Side-chain changes in a minibinder against a CENP-V/GFA domain protein

The target is a CENP-V/GFA domain-containing protein from Burkholderiales, or possibly one domain of it. The site combines short stretches of strand with neighboring loops.

Target sequence: MQIPATLECLCGQVQLRIAGEPVARANCHCQACRDFYATPVFAATAWEPANVVVARGAQHLATYHHATRQLQRQFCPQCGETLFGINRLGMSVVPNTLFARACGGALPDALQPAMHLFYRHRVLDVDDALPKYLDGWDGPVHKAGF

The 65-residue helical minibinder starts as: QSAMFEWFARRLGMSLEEFLEVYRLYKEGTRRSRREARELVRKKLGKNPSLPQKEIVQEVLKRDR

Modelled complex:
Amino acid sequence: MQIPATLECLCGQVQLRIAGEPVARANCHCQACRDFYATPVFAATAWEPANVVVARGAQHLATYHHATRQLQRQFCPQCGETLFGINRLGMSVVPNTLFARACGGALPDALQPAMHLFYRHRVLDVDDALPKYLDGWDGPVHKAGF
Amino acid sequence: QSAMFEWFARRLGMSLEEFLEVYRLYKEGTRRSRREARELVRKKLGKNPSLPQKEIVQEVLKRDR
């Protein structure tokens, strides 16, 4: 299954064009992502900004800037869906659900998460084989209990 | 190495080789080697790094949270 070249919001007003490959593939458990994206785990891919372009409907996009953090997200006000955000490192982050929807409900192998980040702050235990970094990238690894 | 290392190097104004040397020094883990790693980064970024550059340094070197 190939990476989709285009993604649309639920109502179809906004279309993204995707190019190249992601810089990172991760499930983020930090509180900031959980709160900002309203999810117990932020499952997303991170991209060079030039590789995530609004191809249609830019005039319809709204932006929410986090009040205190270097964090913003772009969303369609008509359907409410978030298309992407800009994280504190300057990457464009795209929620994996947009890719899965474009691919008939399955995330392409090339976009499967490679790791969990900030697992120390998790609100869900995840039982998979991926490395679970307690803190940021390349931090200490969580060991499953038994 | 990953696309992450190449991305970090580019955003910090370093070649990949320069960035990998910084990373190696940091991972060596002595006070001296970590000080040297931070000095190399400071030399490249100058006096007024951008906020994203500061965040990248913090993420990579994990010293100044």

All structures and binding outcomes here are computed by a model, not measured. Each design alters the parent, meaning the best design so far, and only improvements are carried forward.

Binder Trp7, in helix 1, rests against target Val23, Glu48, Gly90 and Met91. Does changing Trp7 to Tyr strengthen binding?

Yes, predicted binding strengthens, and the change is kept. Tyrosine still meets Val23, Glu48 and Met91 and adds hydrogen bonds to the target backbone at Leu89, Gly90 and Met91. Its hydroxyl probably anchors the ring. Binder Ala3 also settles against target Val23, and binder Phe8 and Pro52 against target Leu89.

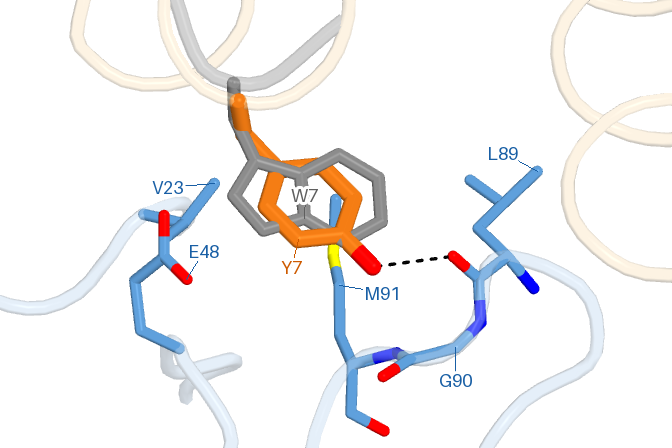
Trp7 to Tyr, with the old side chain gray, the new one orange, and target Val23, Glu48, Leu89, Gly90 and Met91 blue. Each close-up shows one of several predicted models, with close polar atoms joined by dashes; the text goes by what most predictions agree on, which may be fewer bonds.

Binder Tyr7 now combines ring packing with those backbone bonds. Does Tyr7 to Asp enhance binding?

No, predicted binding drops sharply, and the model cannot place the binder reliably. Aspartate likely fails to fill the ring's space and brings a negative charge near target Glu48.

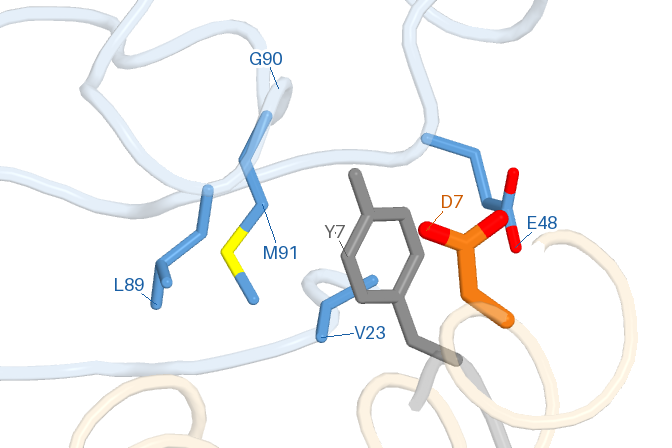
Tyr7 to Asp, overlaid on the parent's pose, with target Val23, Glu48 and Leu89 through Met91.

Binder Leu51, in helix 4, lies against target Gln70. After changing Leu51 to Gly, does binding go down?

Yes, it falls a long way in the model, leaving no trustworthy arrangement of the complex. Glycine makes a backbone more flexible, which may loosen this end of the helix.

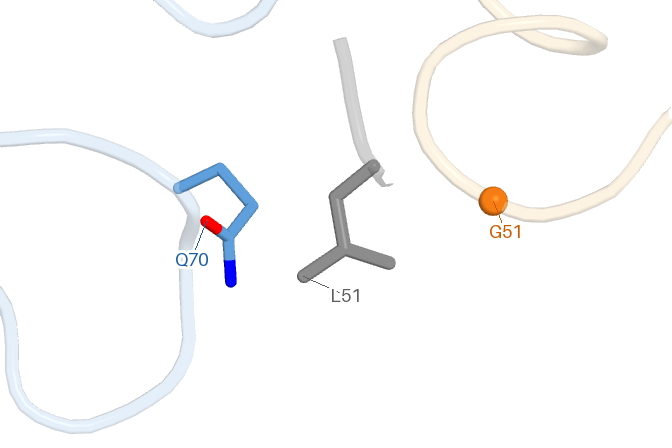
Leu51 to Gly, overlaid on the parent's pose, with target Gln70.

Binder Arg11, in helix 1, only grazes target Leu89 and Gly90. What is the outcome of Arg11 to Phe?

A large predicted reduction in binding, with the binder's placement uncertain. The arginine's faint contacts do not explain so big a loss, though a rigid ring might crowd the target here.

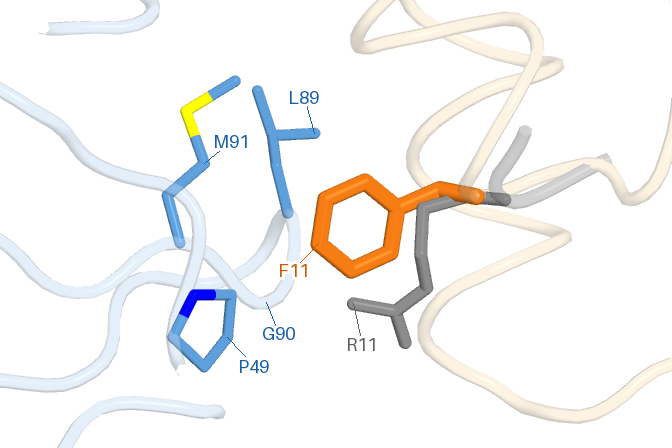
Arg11 to Phe, overlaid on the parent's pose, with target Pro49, Leu89, Gly90 and Met91.

The same binder arginine, at the edge of target Leu89 and Gly90, can also become tyrosine. What does Arg11 to Tyr do to predicted binding?

Decline. The fall is steep, and no dependable complex emerges. A hydroxyl does not rescue the ring, which suggests that aromatic bulk is the difficulty.

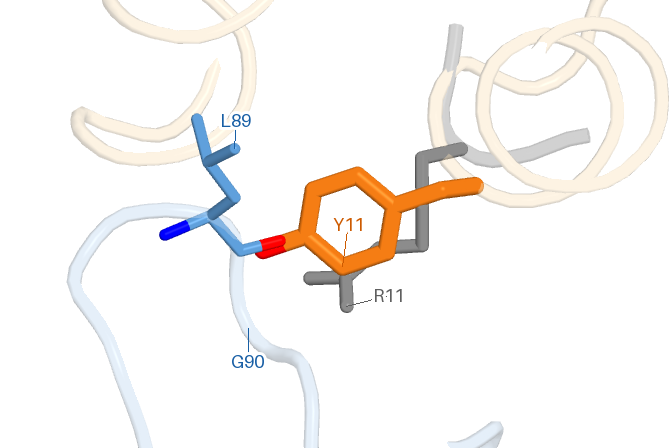
Arg11 to Tyr, overlaid on the parent's pose, with target Leu89 and Gly90.

Binder Ala3, in helix 1, sits against target Val23. Does the Ala3 to Met design outperform the parent?

No, it is predicted to bind far less well, and its position on the target is unresolved. The helix probably approaches Val23 closely enough to admit a methyl group but not a long side chain.

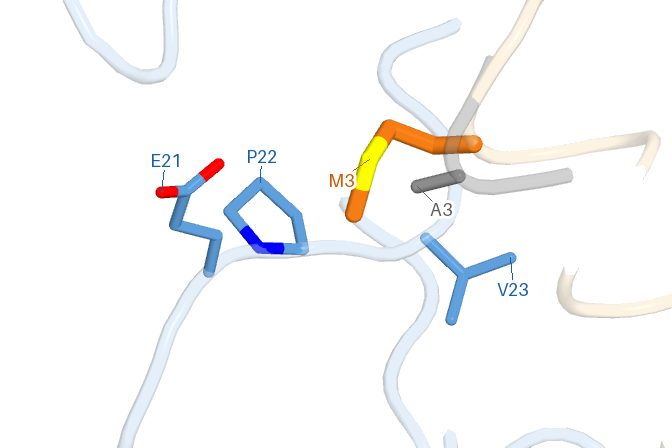
Ala3 to Met, overlaid on the parent's pose, with target Glu21, Pro22 and Val23.

Binder Arg11 still brushes target Leu89 and Gly90. Does Arg11 to Gln strengthen binding?

No, predicted binding stays about the same, so arginine remains. Glutamine makes only glancing contact with target Glu48. The positive charge seems dispensable, and a flexible polar side chain appears to fit where rings do not.

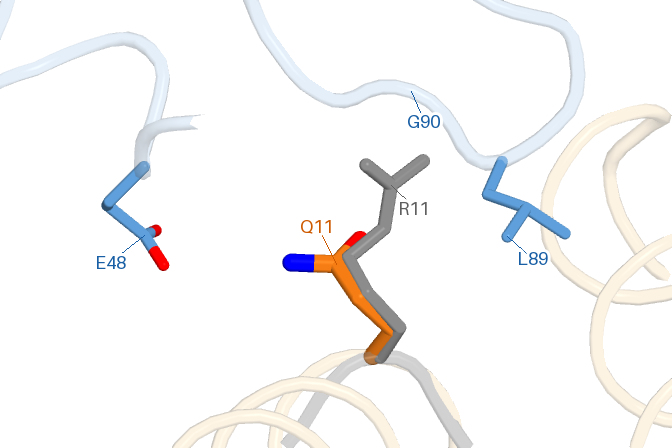
Arg11 to Gln, with target Glu48, Leu89 and Gly90.

Binder Lys62, in the tail after helix 4, hydrogen-bonds to the backbone of target Trp137. Does Lys62 to Arg enhance binding?

Yes, modelled binding improves, and this design becomes the parent. Arginine bonds to the backbone of both target Gly136 and Trp137 and lies against Gly136. Its broad guanidinium group can bridge neighboring carbonyls, which may explain the gain. Binder Arg65 also gains a bond to the backbone of target Asp138, while binder Pro52 eases off target Leu89.

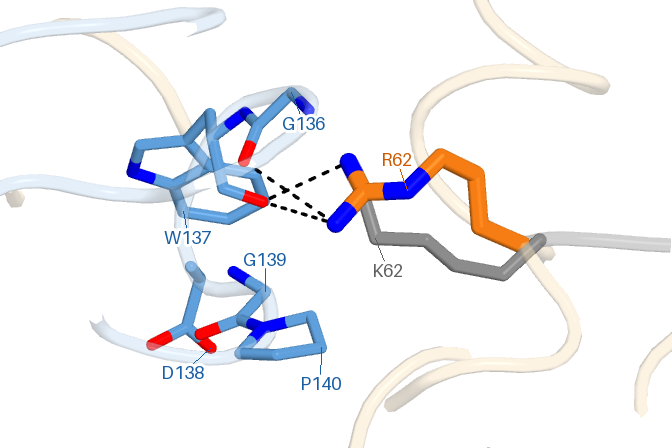
Lys62 to Arg, with target Gly136 through Pro140.

Binder Leu51 still leans on target Gln70. After changing Leu51 to Pro, does binding go down?

No, predicted binding goes up instead, and proline is carried forward. It hardly reaches Gln70, so contacts do not explain the gain. Together with the glycine result, this suggests that a restrained backbone matters more here than side-chain packing.

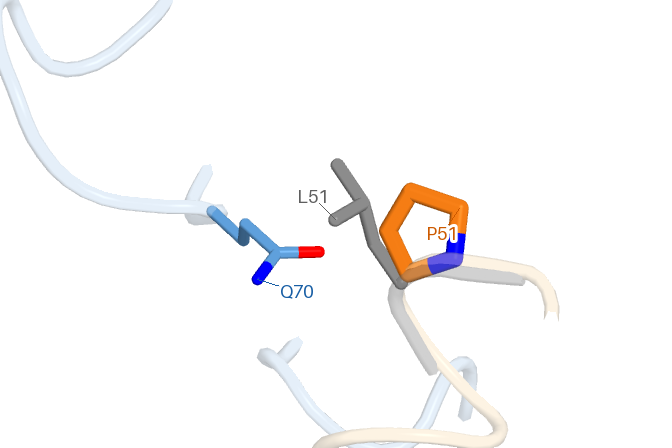
Leu51 to Pro, with target Gln70.

In this parent, binder Tyr7 touches target Val23, Glu48 and Met91 and bonds to the backbone of Leu89 and Gly90. What is the outcome of returning Tyr7 to Trp?

A reduction in predicted binding. Tryptophan covers target Val23, Glu48, Pro49, Gly90 and Met91 but makes no backbone bonds. Binder Phe8 also loses target Leu89, and binder Glu55 its hydrogen bond to target Gln70. Broader packing apparently cannot replace a well-placed hydroxyl.

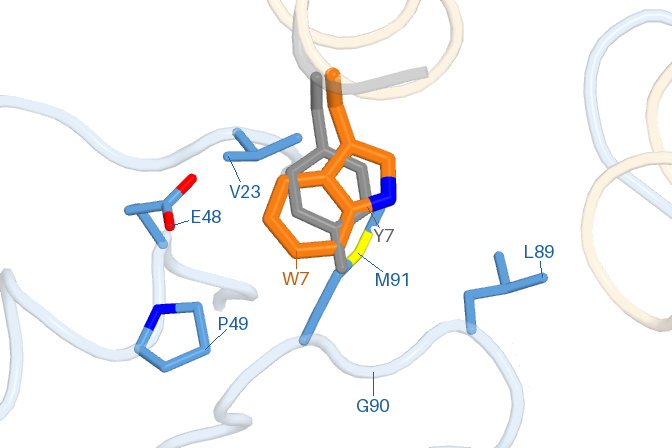
Tyr7 to Trp, with target Val23, Glu48, Pro49 and Leu89 through Met91.

Binder Glu28, in helix 2, has no lasting contact with the target. What is the predicted effect of Glu28 to Ala on binding?

None. Alanine also stays clear of the target, which likely explains the similar result. A contact between binder Gln1 and target Trp137 disappears at no evident cost.

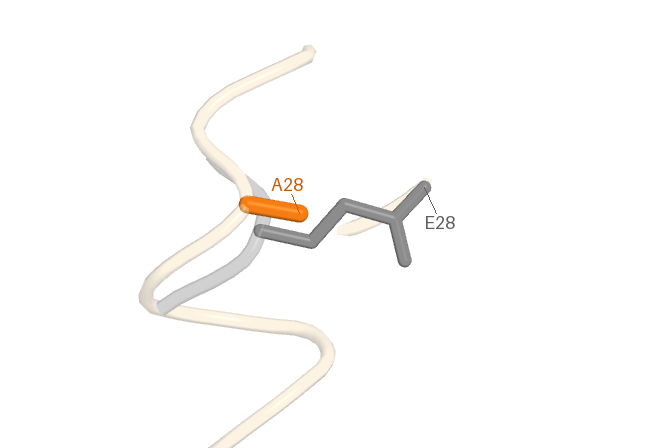
Glu28 to Ala, with no target residue close enough to draw.

Binder Tyr23, in helix 2, presses on target Trp137 and hydrogen-bonds to Asp138. Does the Tyr23 to Phe design outperform the parent?

No, they perform alike in the model. Phenylalanine keeps the Trp137 contact and gives up the bond, so the ring seems to be the useful part at this position.

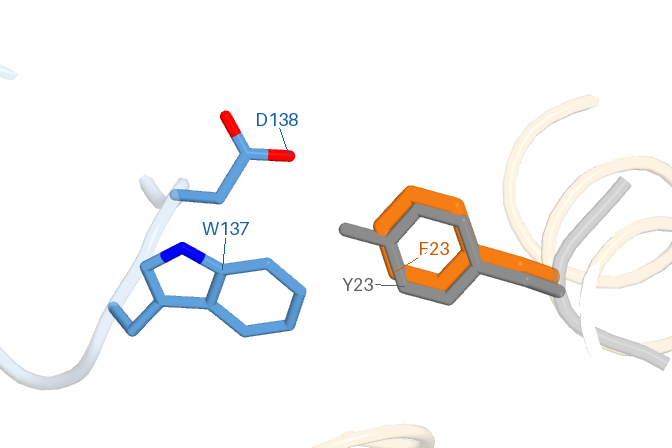
Tyr23 to Phe, with target Trp137 and Asp138.

Binder Leu20, also in helix 2, does not consistently reach the target. Does Leu20 to Arg strengthen binding?

No, computed binding is much the same. Arginine finds no steady partner on the target either, so its charge probably has little to act on.

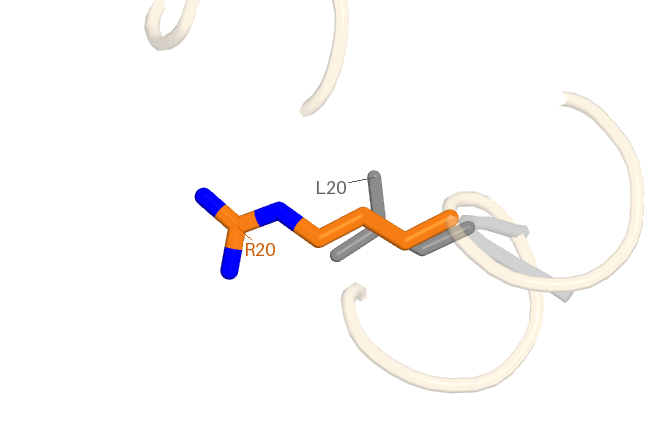
Leu20 to Arg, with no target residue near enough to show.

Binder Pro52, in helix 4, skims target Gln70, Arg88, Leu89 and Gly90. Does Pro52 to Val enhance binding?

Yes, it enhances predicted binding, and valine joins the parent. It nestles against target Leu89 and Gly90. The branched nonpolar side chain probably fills space that proline leaves open, turning a loose approach into real packing.

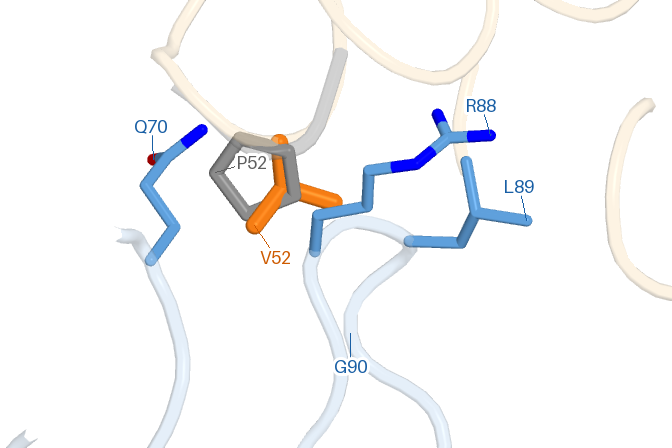
Pro52 to Val, with target Gln70, Arg88, Leu89 and Gly90.

Binder Arg65, at the tip of the tail, lies against target Trp137, bonds to the backbone of Trp137 and Asp138, and forms a salt bridge with Asp138. After changing Arg65 to Gln, does binding go down?

Yes, predicted binding goes down. Glutamine rests on target Pro140 instead. Binder Arg62 loses its bond to target Gly136 and binder Asp64 its contact with Pro140, although binder Glu59 gains packing on Trp137. Arginine's reach and charge probably hold the whole tail against this loop.

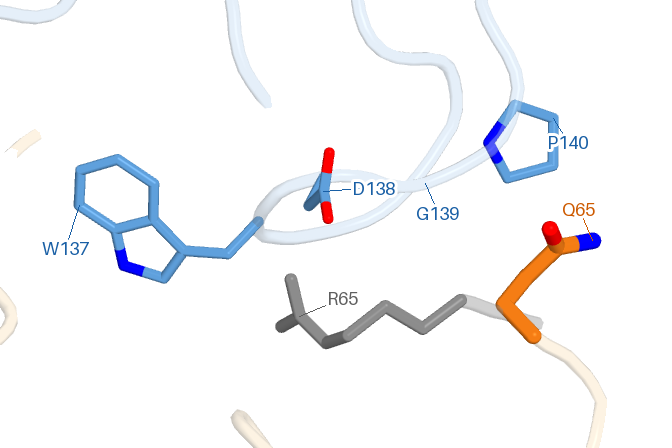
Arg65 to Gln, with target Trp137 through Pro140.

Binder Tyr7 retains its packing with target Val23, Glu48 and Met91 and its backbone bonds to Leu89 and Gly90. What is the outcome of Tyr7 to Arg?

A large reduction in expected binding, with no reliable placement of the binder. Arginine can donate hydrogen bonds and might pair with Glu48, but it presumably cannot reproduce an aromatic ring's fit against Val23 and Met91.

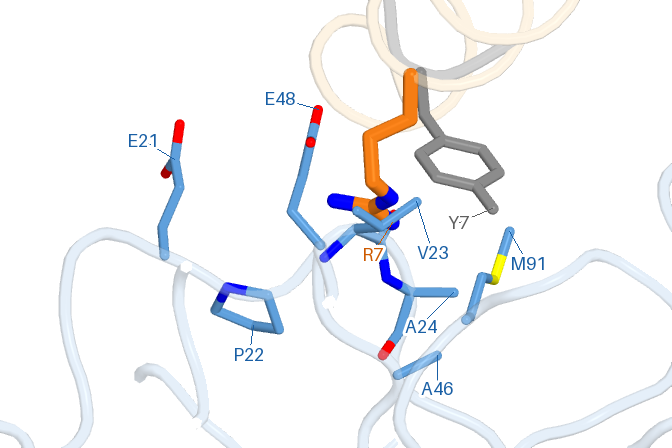
Tyr7 to Arg, overlaid on the parent's pose, with target residues including Val23, Glu48 and Met91.

Binder Phe5, in helix 1, contacts target Trp137. What is the predicted effect of Phe5 to Ala on binding?

Negligible. Alanine scarcely reaches Trp137, but binder Phe19 and Glu59 now pack there, and binder Tyr23 against target Asp138. These gains may offset both the missing ring and the lost links from binder Glu59, Arg62 and Asp64 to target Leu89, Gly136 and Pro140, respectively.

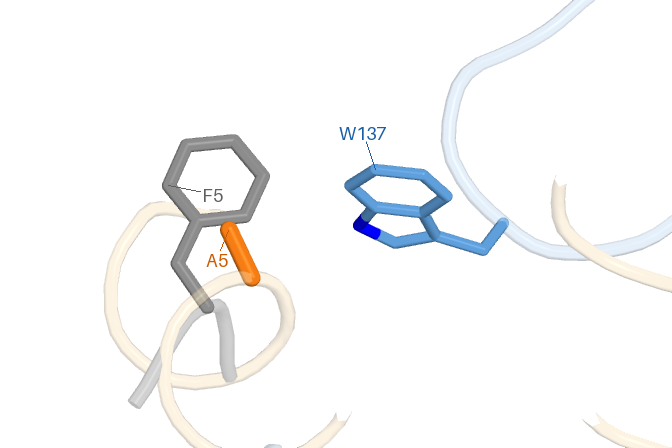
Phe5 to Ala, with target Trp137.

Binder Met4, in helix 1, spans target Val23, Ala24 and Trp137. Does the Met4 to Ile design outperform the parent?

No, their predicted binding is alike. Isoleucine keeps Val23 and Trp137 and trades Ala24 for target Met91, suggesting that this patch accepts hydrophobic side chains of different shapes.

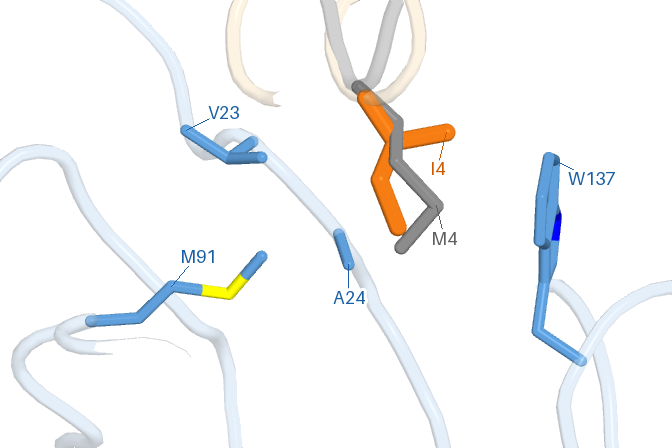
Met4 to Ile, with target Val23, Ala24, Met91 and Trp137.

Binder Arg10, in helix 1, forms a salt bridge with target Glu48. Does Arg10 to His strengthen binding?

No, modelled binding stays about level. Histidine only just reaches Glu48, and binder Glu55 loses its bond to target Gln70. These polar links seem to add little, perhaps because water competes for them.

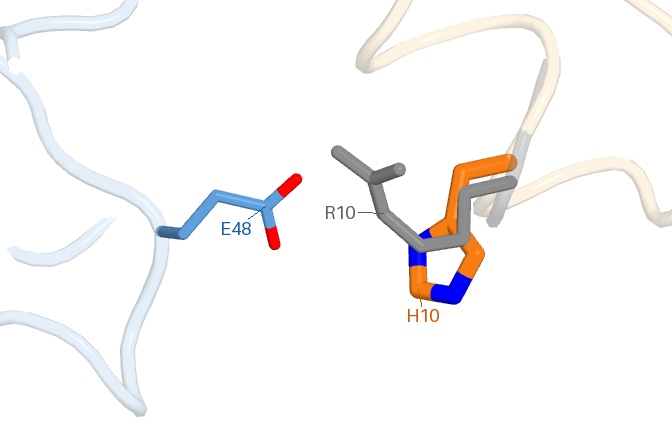
Arg10 to His, with target Glu48.

The best design overall carries Trp7 to Tyr, Leu51 to Pro, Pro52 to Val and Lys62 to Arg. It is predicted to bind far better than the starting design, and its interface is modelled with confidence.

Its sequence is: QSAMFEYFARRLGMSLEEFLEVYRLYKEGTRRSRREARELVRKKLGKNPSPVQKEIVQEVLRRDR

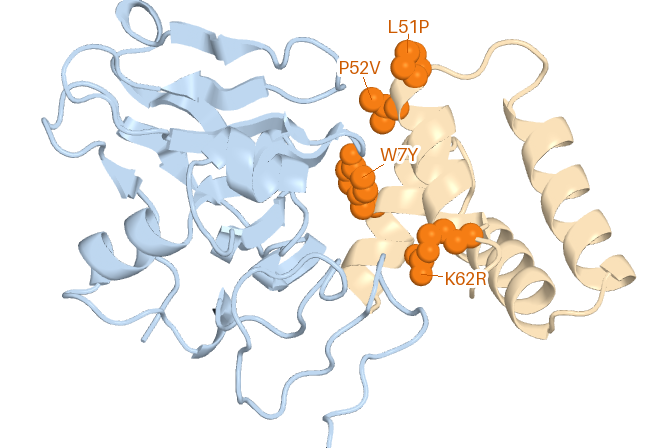
The whole final complex, with the target pale blue, the binder pale orange and side chains that differ from the start as orange spheres.

The predictions favor a binder that covers target Val23, Leu89, Met91 and Trp137 while hydrogen-bonding to the nearby backbone. In binder helix 1, they favor tyrosine at position 7, a small residue at 3 and a hydrophobic one at 4, with Phe8 packed alongside. In helix 4, they favor rigid proline at 51 and nonpolar valine at 52. In the tail, they favor arginines at 62 and 65 to grip the target loop from Gly136 to Asp138.

Binder Glu55 and Glu59 pair with target Arg88, binder Lys27 pairs with target Asp138, and binder Ile56 meets target Leu89, though no change tests these positions. Either tyrosine or phenylalanine serves at binder position 23, and positions 5, 10, 20 and 28 tolerate the replacements tried. The predictions argue against aspartate, arginine or, less severely, tryptophan at 7, and against a long side chain at 3, aromatic rings at 11, glycine at 51 and glutamine at 65.